# Reading a Phage Protein Surface Through an Antibody's Edits

The target is a head-closure protein from an unclassified member of the Caudoviricetes, the tailed phages; the sequence used may be just one domain of it. Proteins of this family help seal the DNA-filled head of the phage. The binder is an antibody Fv, a heavy and a light variable domain.

Everything here, structures and outcomes alike, comes from a structure prediction model; nobody measured binding.

Target sequence: MGNLYTSSFTVWPAGVTDPNYGDIIYNAPTVFKGLFRQGGNLKLTDPKGQEFLPTSTFWSNLEVIAGELFTPNNGDLILRGDHRSADNPASLGAQQIRGQTIEDNSMFGEPVDYIFGTK

Starting design, heavy and light chains: VH: EVQLVESGGGLVQPGGSLRLSCAASGFTVSDYYMHWVRQAPGKGLEWVASINPYRGGTSYADSVKGRFTISADTSKNTAYLQMNSLRAEDTAVYYCARTAGPAGNIYEYGYAFAYWGQGTLVTVSS VL: DIQMTQSPSSLSASVGDRVTITCRASQSISSFLAWYQQKPGKAPKLLIYSASSLQSGVPSRFSGSRSGTDFTLTISSLQPEDFATYYCQQSIGLSSPITFGQGTKVEIK

Backbone model:
Amino acid sequence: MGNLYTSSFTVWPAGVTDPNYGDIIYNAPTVFKGLFRQGGNLKLTDPKGQEFLPTSTFWSNLEVIAGELFTPNNGDLILRGDHRSADNPASLGAQQIRGQTIEDNSMFGEPVDYIFGTK
Amino acid sequence: EVQLVESGGGLVQPGGSLRLSCAASGFTVSDYYMHWVRQAPGKGLEWVASINPYRGGTSYADSVKGRFTISADTSKNTAYLQMNSLRAEDTAVYYCARTAGPAGNIYEYGYAFAYWGQGTLVTVSS
Amino acid sequence: DIQMTQSPSSLSASVGDRVTITCRASQSISSFLAWYQQKPGKAPKLLIYSASSLQSGVPSRFSGSRSGTDFTLTISSLQPEDFATYYCQQSIGLSSPITFGQGTKVEIK
């Protein structure tokens, strides 16, 4: 049947505040192959150890479409689709990764899924 | 409430084909691993096939590899088992089943089957 | 493949008895073991997942435990509705196919 792993999303490593102007300096993004889900029953754990039900989840084996490979982490900005040329991800509605987990797929002979969730 | 309803069973000659359907309600098929498990008359449970909802990847018991194909159609919220080259030893009640938790939670629940349909009988006989 | 050796194959007990059923995995499956109850003509029903977690709606007289690769289902006080066949299932699903034990038929004297 169909392969549900057919979309992309963009991750910007957590930015820093410009010390002179207070403007946020965003890091260069990476576009990953994966998929995006809204809702569902998957619970994640935030950095404070609190469980939450993400509004959105992003699933990938970290195959890069554009940019440099890195492992996204809590606090990075994430947005569905290919936004490699965006100047201001926050203005596009990119949200912080608030929790993450890994799912083993070896029963199916497939790579591990990294799963990132937003609040 | 979660429900699974199998259909498509019946009498078929050896070498024949059948397609089983598992209509799901109360959840979205693409959020959960889906499975087929069979039980020959008077025998125990035998896992047959599973499908990964996010990748579409499949896994099969050795006894059915190359003959059976599991699939899912998200638009119909239905899983399928295409059975080809049927043999007498394929005679069984076929159940579809869903995992206890959604995909992404296998380290909490594993591949335990919390929901089952009522089964559909497949008889392979001359 | 991971073999699940279930024992006994059948047992007879009276209402109120404590009943134990064991299942041994041929290799480590961590705590990924499930227990099912099946009555004649019905689909199996999940009782226990992850070795010792009670599924919602299952009476508390059912419990599961693990010692290494040995797993036990216990019914603390057998009731008339507990007459059934019980199956263990390795639920780890890593590089190994899903497998069930051969079943234990519990008959009420």
């Amino acid at each position: 049947m169909g392969n549900l792993y057919t979309s992309s999303f963009t991750v910007w490593p957590a930015g820093v505040t410009d010390p002179n102007y207070g403007d946020i300096i965003y890091n260069a993004p990476t576009v990953f192959k994966g998929l995006f889900r809204q809702g569902g029953n998957l619970k994640l754990t935030d950095p404070k150890g609190q469980e939450f039900l993400p509004t959105s989840t992003f699933w990938s084996n970290l195959e890069v479409i554009a940019g440099e490979l890195f492992t996204p982490n809590n606090g990075d900005l994430i947005l569905r689709g290919d936004h490699r040329s965006a100047d201001n991800p926050a203005s596009l509605g990119a949200q912080q990764i608030r929790g993450q987990t890994i799912e083993d797929n070896s029963m199916f002979g497939e790579p591990v899924d990294y799963i990132f969730g937003t609040k | 409430e979660v429900q699974l309803v199998e259909s498509g069973g019946g009498l078929v000659q050896p070498g024949g084909s059948l397609r089983l359907s598992c209509a799901a309600s109360g959840f979205t098929v693409s959020d959960y691993y889906m499975h087929w498990v069979r039980q020959a008359p008077g025998k125990g449970l035998e896992w047959v096939a599973s499908i990964n909802p996010y990748r579409g990847g499949t896994s099969y018991a050795d006894s059915v590899k190359g003959r059976f194909t599991i699939s899912a159609d998200t638009s119909k919220n239905t899983a399928y088992l295409q059975m080809n080259s049927l043999r007498a030893e394929d005679t069984a009640v076929y159940y579809c089943a869903r995992t206890a938790g959604p995909a992404g939670n296998i380290y909490e629940y594993g591949y335990a089957f919390a929901y089952w349909g009522q089964g559909t009988l497949v008889t392979v006989s001359s | 493949d991971i073999q699940m050796t279930q024992s006994p194959s059948s047992l007879s007990a009276s209402v109120g008895d404590r009943v134990t059923i064991t299942c041994r995995a041929s290799q480590s499956i961590s705590s990924f073991l499930a227990w099912y109850q099946q009555k004649p003509g019905k689909a199996p029903k999940l009782l226990i997942y992850s070795a010792s977690s009670l599924q919602s709606g299952v009476p508390s007289r059912f419990s599961g435990s693990r010692s290494g690769t040995d797993f036990t289902l216990t019914i603390s006080s057998l009731q008339p509705e507990d007459f059934a066949t019980y199956y263990c299932q390795q639920s780890i699903g890593l590089s190994s196919p899903i497998t069930f034990g051969q079943g234990t038929k519990v008959e009420i004297k």

Residues are numbered sequentially along each chain, not by an antibody scheme.

The target site is mixed. M107 and F108 form a greasy patch, with E103 and D104 on a strand and loop nearby. L35, R37 and W59 make a second, partly aromatic surface. E110 and D113 supply negative charge, and the N41–K43 loop forms a polar edge. In the starting model, the heavy chain covers most of this, while light-chain CDR3 sits by M107. Each candidate below is compared with the reference, the best design so far.

## 1. Heavy Y33W/N52M

This candidate changed Y33 in CDR-H1 and N52 in CDR-H2. The edits are predicted to be very harmful together. In the reference, heavy Y33 hydrogen-bonded to target E103 and packed against E103 and F108, while heavy N52 hydrogen-bonded to N105 and touched F108. The model gave no trustworthy placement for the new side chains. One likely factor is that methionine cannot replace asparagine's polar bond to N105. The reference was unchanged.

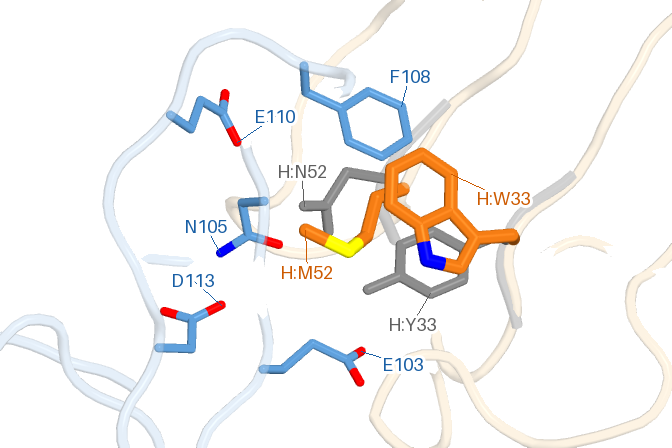
Heavy Y33W and N52M laid onto the earlier pose, old side chains gray and new ones orange, near target E103, N105, F108, E110 and D113 in blue. Only one of the repeated predictions is pictured each time, with dashes for its possible hydrogen bonds; only those that persist from model to model count as bonds in the text.

## 2. Heavy P53T/Y54K/R55K

Here three neighbors in CDR-H2 changed at once. Computed binding goes down sharply. Heavy P53 had only slight contact with target R37, but Y54 lay against L35, R37 and W59, and R55 formed salt bridges with E110 and D113. The candidate's own contacts could not be modelled reliably. Lysine at 54 probably fits poorly, since it gives up an aromatic ring and brings positive charge near R37. The reference stayed put.

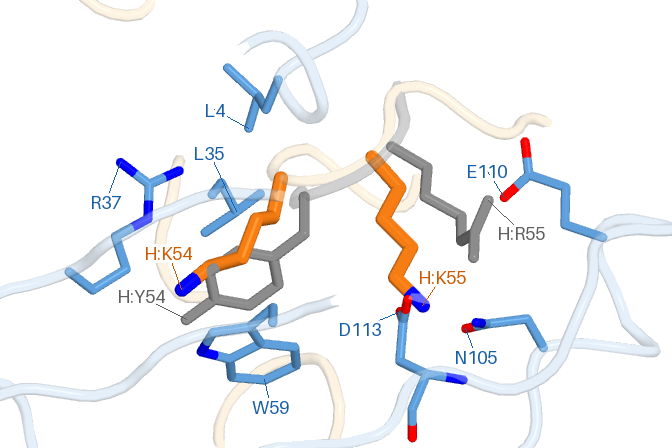
Heavy Y54K and R55K laid onto the earlier pose, near target L4, L35, R37, W59, N105, E110 and D113.

## 3. Heavy I51D/G57R/Y107F

This candidate altered I51 and G57 in CDR-H2 and Y107 in CDR-H3. It is predicted to diminish binding by a wide margin. Heavy I51 and G57 both sat at the fringe of target F108, with G57 also near E110. Heavy Y107 packed on D104 and used its side chain to hydrogen-bond to that residue's backbone, a bond phenylalanine cannot make. No dependable new pose emerged. A charged aspartate beside greasy F108 may also have hurt, but the three effects cannot be separated. None of the edits was kept.

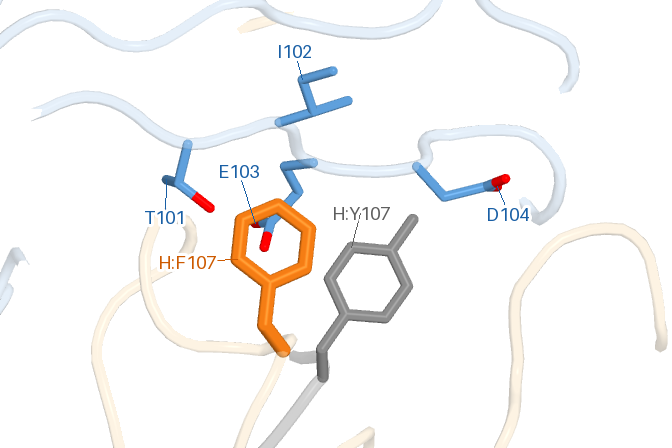
Heavy Y107F laid onto the earlier pose, near target T101, I102, E103 and D104.

## 4. Heavy A103V/Y107L

Both edits fell in CDR-H3. Together they are predicted to boost binding, and both were carried into the new reference. Heavy A103 had made only passing contact with the target, whereas V103 packed against W59. L107 gave up the tyrosine's hydrogen bond to the D104 backbone and grazed T101 and I102 instead. Elsewhere, heavy N105 gained contact with L42, while heavy Y33 lost its packing on E103 and light S95 its backbone hydrogen bond to S106. The extra nonpolar contact with W59 may have helped, though the pair was never split.

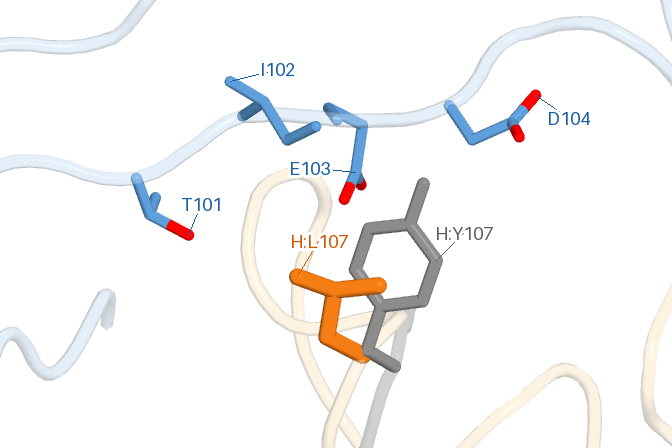
Heavy Y107L near target T101, I102, E103 and D104.

## 5. Heavy G57S, light I92L/G93V

One edit was in CDR-H2 and two were in light-chain CDR3. Overall, the set is predicted to be harmless, with binding about level. Heavy S57 packed on target F108 and hydrogen-bonded to E110, where glycine had offered little. Light L92 only grazed D104, and V93 lost the backbone-to-backbone hydrogen bond that G93 had made with M107. Heavy Y111 also lost its packing on F108. Gains and losses may have offset each other. The reference remained as it was, without these edits.

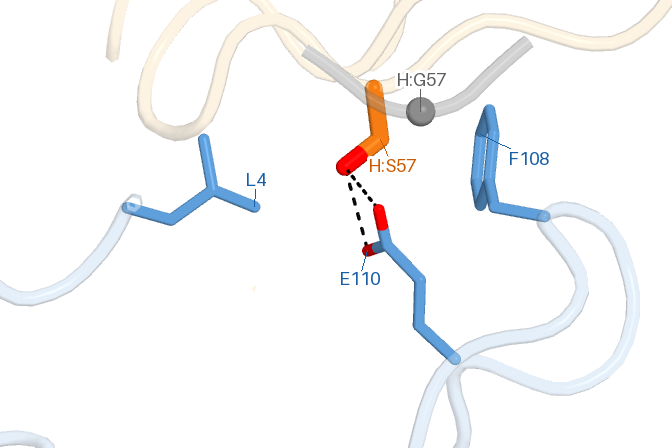
Heavy G57S near target L4, F108 and E110.

## 6. Heavy D31E/P102H

This candidate changed D31 in CDR-H1 and P102 in CDR-H3. The pair is predicted to be severely harmful. In the reference, heavy D31 formed a salt bridge with target R37, and P102 packed on N41. Glutamate keeps the negative charge, and histidine is not an obvious misfit beside a polar asparagine, so the known contacts do not explain so large a drop. The new interface was too uncertain to read. Neither edit was adopted.

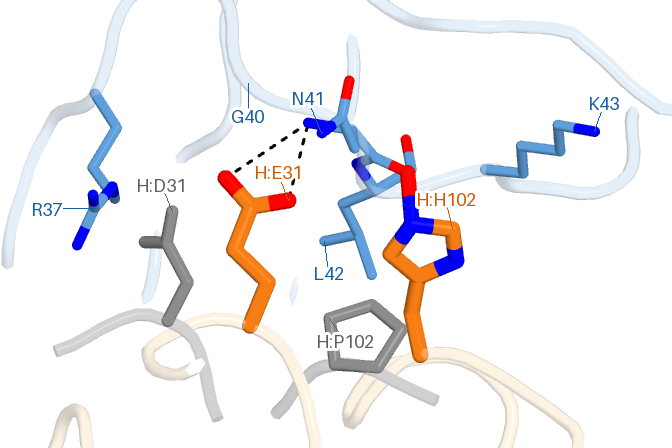
Heavy D31E and P102H near target R37, G40, N41, L42 and K43.

## 7. Heavy Y54K/G57T/V103G

Two CDR-H2 positions and one in CDR-H3 changed here. Computed binding goes down by a large amount. Heavy Y54 had packed on target L4, L35, R37 and W59, with V103 also against W59; G57 merely skirted F108 and E110. Although the model settled on no reliable pose, glycine has no side chain to cover W59, and lysine lacks tyrosine's ring. Less nonpolar cover over W59 is a plausible cause. The reference did not change.

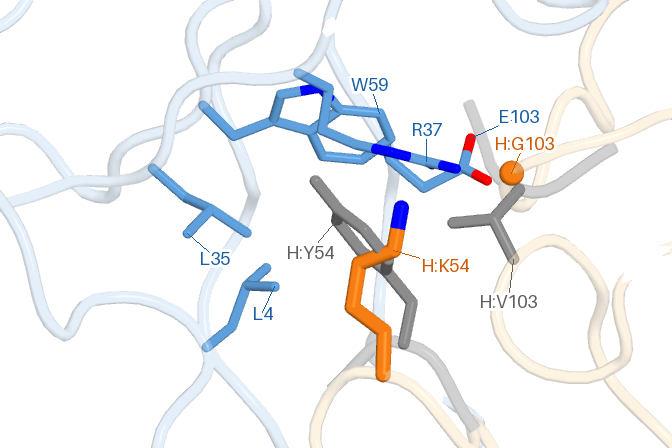
Heavy Y54K and V103G laid onto the earlier pose, near target L4, L35, R37, W59 and E103.

## 8. Heavy P102I, light I98V

The edits touched CDR-H3 and light-chain CDR3. They are predicted to be strongly harmful as a pair. Heavy P102 packed on target N41, and light I98 on M107. Both replacements are nonpolar, and valine is only slightly smaller than isoleucine, so the contacts offer no clear reason for the size of the loss. The candidate's binding pose was also unreliable. Both original residues stayed.

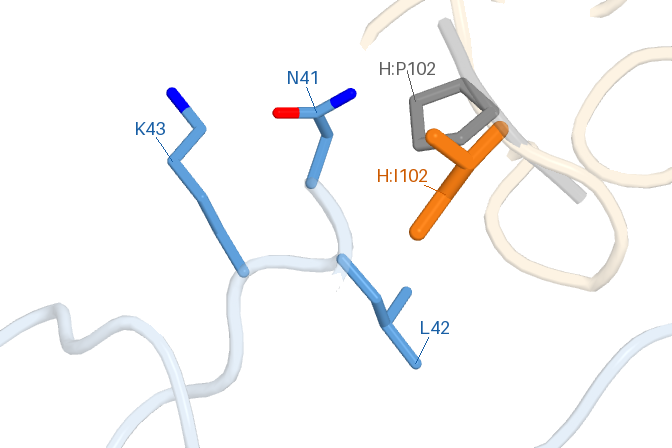
Heavy P102I laid onto the earlier pose, near target N41, L42 and K43.

## 9. Heavy Y33N/G57S/I106P

This candidate spanned all three heavy-chain CDRs. It is predicted to diminish binding heavily. Heavy Y33 had hydrogen-bonded to target E103 and packed on F108; I106 had packed on E103 and hydrogen-bonded to it through its backbone. G57 had little contact. What replaced these contacts could not be modelled with confidence. Asparagine has no aromatic ring to set against F108, which may be part of the problem. The reference was left alone.

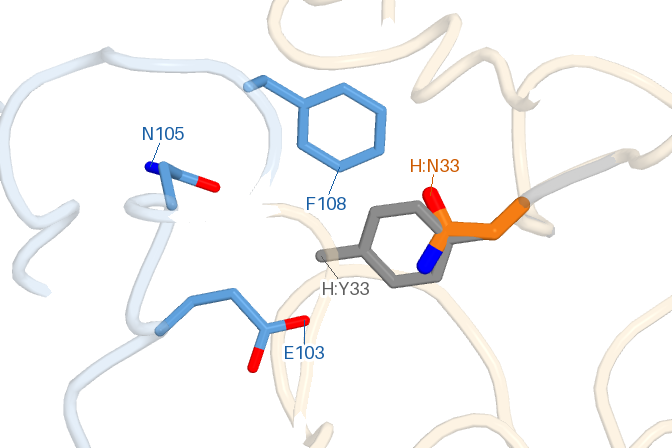
Heavy Y33N laid onto the earlier pose, near target E103, N105 and F108.

## 10. Heavy Y54W, light G93V

One edit lay in CDR-H2, the other in light-chain CDR3. The pair is predicted to be helpful, and both edits joined the reference. Heavy W54 kept the packing on target L35, R37 and W59 but lost contact with L4. Light V93 lost the backbone bond to M107. Heavy Y32, S50 and P102 gained packing on N41, M107 and L42, respectively. Tryptophan's larger aromatic surface may suit this patch, but the edits were tested together.

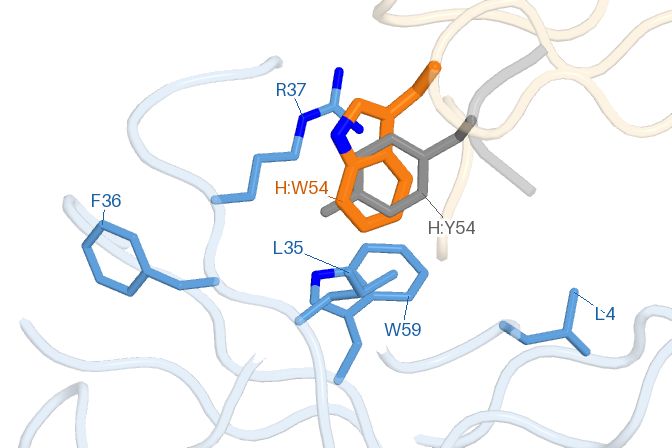
Heavy Y54W near target L4, L35, F36, R37 and W59.

## 11. Heavy R55T/L107I

This candidate paired a CDR-H2 edit with one in CDR-H3. Computed binding goes down steeply. Heavy R55 had made salt bridges with target E110 and D113, while L107 packed on I102 and D104. Threonine has no charge to answer the two acids, a likely contributor. Isoleucine is close to leucine in size and polarity, so its part is unclear, and the modelled pose could not settle it. The reference kept R55 and L107.

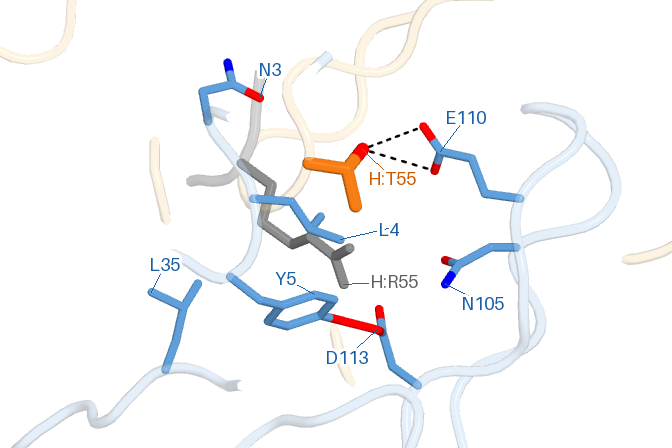
Heavy R55T near target N3, L4, Y5, L35, N105, E110 and D113.

## 12. Heavy R55K/P102V/N105Y

One CDR-H2 and two CDR-H3 positions changed. The combination is predicted to be very harmful, even though its pose was readable. Heavy K55 kept the salt bridges to target E110 and D113, hydrogen-bonded to Y5 and packed on L4 and L35. V102 still packed on N41 and L42. Y105 packed on L42 and K43 and kept its side-chain bond to the K43 backbone, but lost N105's backbone bond to E103. A few light-chain contacts with D104 and S106 shifted too. These changes do not account for so large a loss. The reference held.

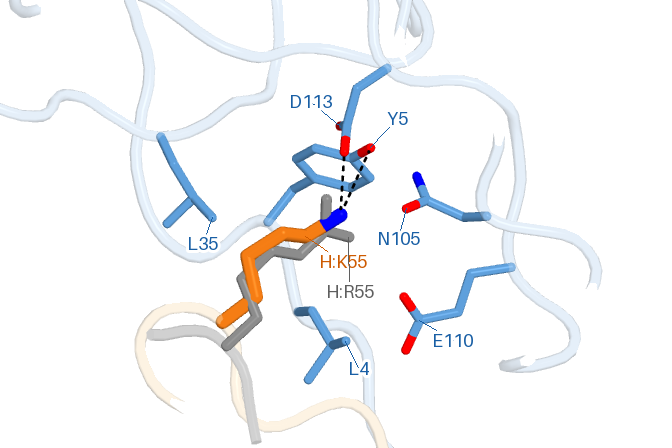
Heavy R55K near target L4, Y5, L35, N105, E110 and D113.

## 13. Heavy N105F, light I92N

The edits were in CDR-H3 and light-chain CDR3. They are predicted to weaken binding greatly. The side chain of heavy N105 had hydrogen-bonded to the backbone of target K43, and its backbone to E103; light I92 packed on D104. The new contacts were not resolved. Phenylalanine cannot make the side-chain bond to K43, which may matter. Neither edit was retained.

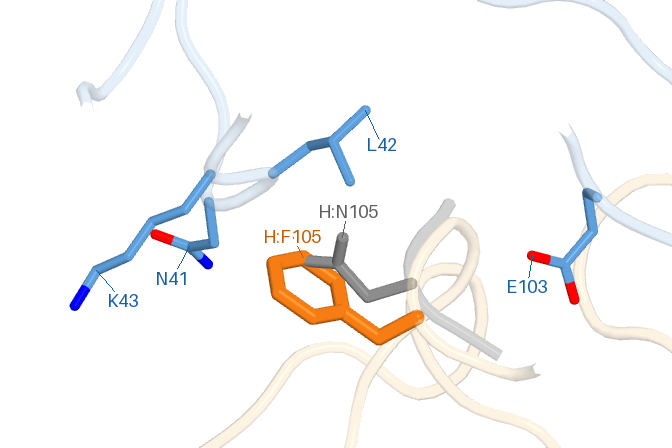
Heavy N105F near target N41, L42, K43 and E103.

## 14. Heavy Y111G, light I92L

This candidate changed the end of CDR-H3 and, again, light-chain CDR3. It is predicted to be harmful, and markedly so. Heavy Y111 had packed on target M107 and F108, and light I92 on D104. The prediction offered no usable pose, but glycine removes the whole aromatic side chain from the greasy patch, a probable cause. The reference carried on unchanged.

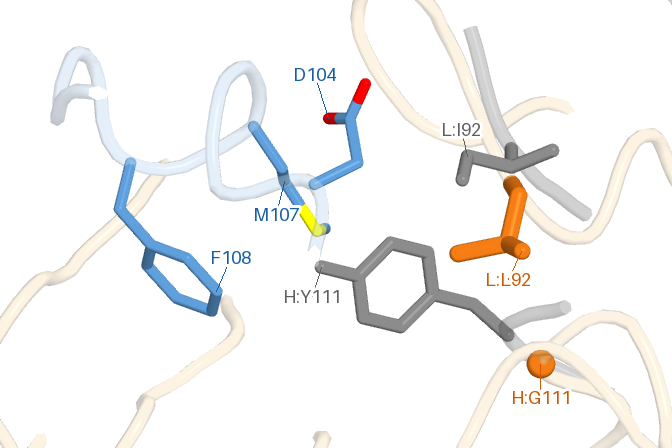
Heavy Y111G and light I92L laid onto the earlier pose, near target D104, M107 and F108.

## 15. Heavy G57S, light S53T/S91K

The edits covered CDR-H2, light-chain CDR2 and light-chain CDR3. Together they are predicted to boost binding, and all three entered the reference. Heavy S57 packed on target F108 and hydrogen-bonded to E110. Light K91 packed on M107, while T53, like S53, had no lasting contact. Light L94 exchanged its packing on S106 for a backbone hydrogen bond; heavy Y32 and light I92 lost contacts with N41 and D104. Serine made the same contacts in candidate 5 without an overall gain, so the source of the improvement is unclear.

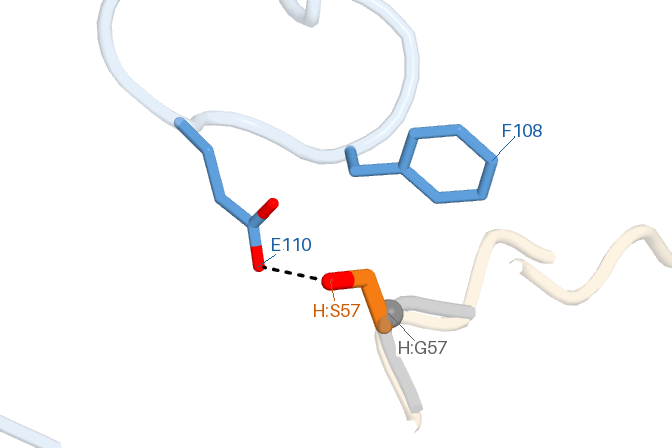
Heavy G57S near target F108 and E110.

## The final design

The last reference was the best overall, and is predicted to bind far better than the start. It carries heavy Y54W, G57S, A103V and Y107L, and light S53T, S91K and G93V.

Final design, heavy and light chains: VH: EVQLVESGGGLVQPGGSLRLSCAASGFTVSDYYMHWVRQAPGKGLEWVASINPWRGSTSYADSVKGRFTISADTSKNTAYLQMNSLRAEDTAVYYCARTAGPVGNILEYGYAFAYWGQGTLVTVSS VL: DIQMTQSPSSLSASVGDRVTITCRASQSISSFLAWYQQKPGKAPKLLIYSASTLQSGVPSRFSGSRSGTDFTLTISSLQPEDFATYYCQQKIVLSSPITFGQGTKVEIK

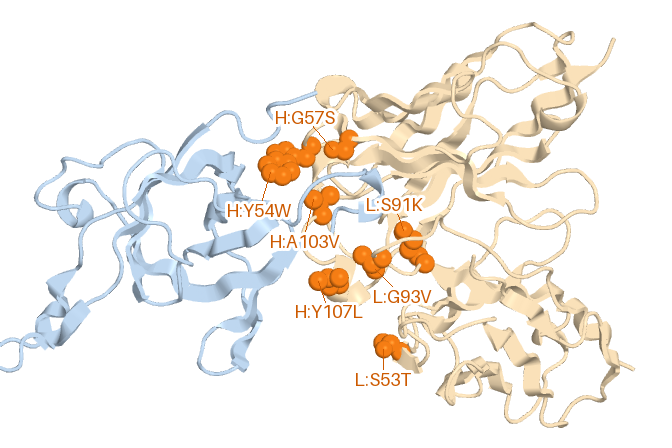
The whole final complex, target pale blue and binder pale orange, with side chains that differ from the start as orange spheres.

## What this target wants from a binder

The predictions favor a heavy chain that carries most of the interface. Over target L35, R37 and W59, they favor an aromatic residue at heavy 54: tryptophan came with a gain, while lysine appeared in two poor combinations. A nonpolar side chain at heavy 103 suits W59, with valine preferred over glycine as far as grouped edits can show.

Around M107 and F108, the predictions favor keeping heavy Y33 and Y111. Tryptophan or asparagine at 33, and glycine at 111, all came with large losses. Serine at heavy 57 looks acceptable and can reach E110; arginine and threonine there appeared only in poor groups.

Facing E110 and D113, arginine at heavy 55 is the safest choice. Threonine drops the charge, yet lysine fared badly even with its salt bridges modelled, so charge alone may not be enough. Heavy N105 and P102 are also best kept, since every replacement arrived in a failing set, though never alone. At heavy 107, leucine came with a gain, and the tyrosine's hydrogen bond seems dispensable in that setting.

The light chain looks more tolerant, at least at 93, where valine replaced glycine without apparent harm. The main things to avoid are lost aromatic cover, positive charge at heavy 54 and lost charge at heavy 55. One untested concern remains: heavy E108 sits close to target E51, and like charges repel.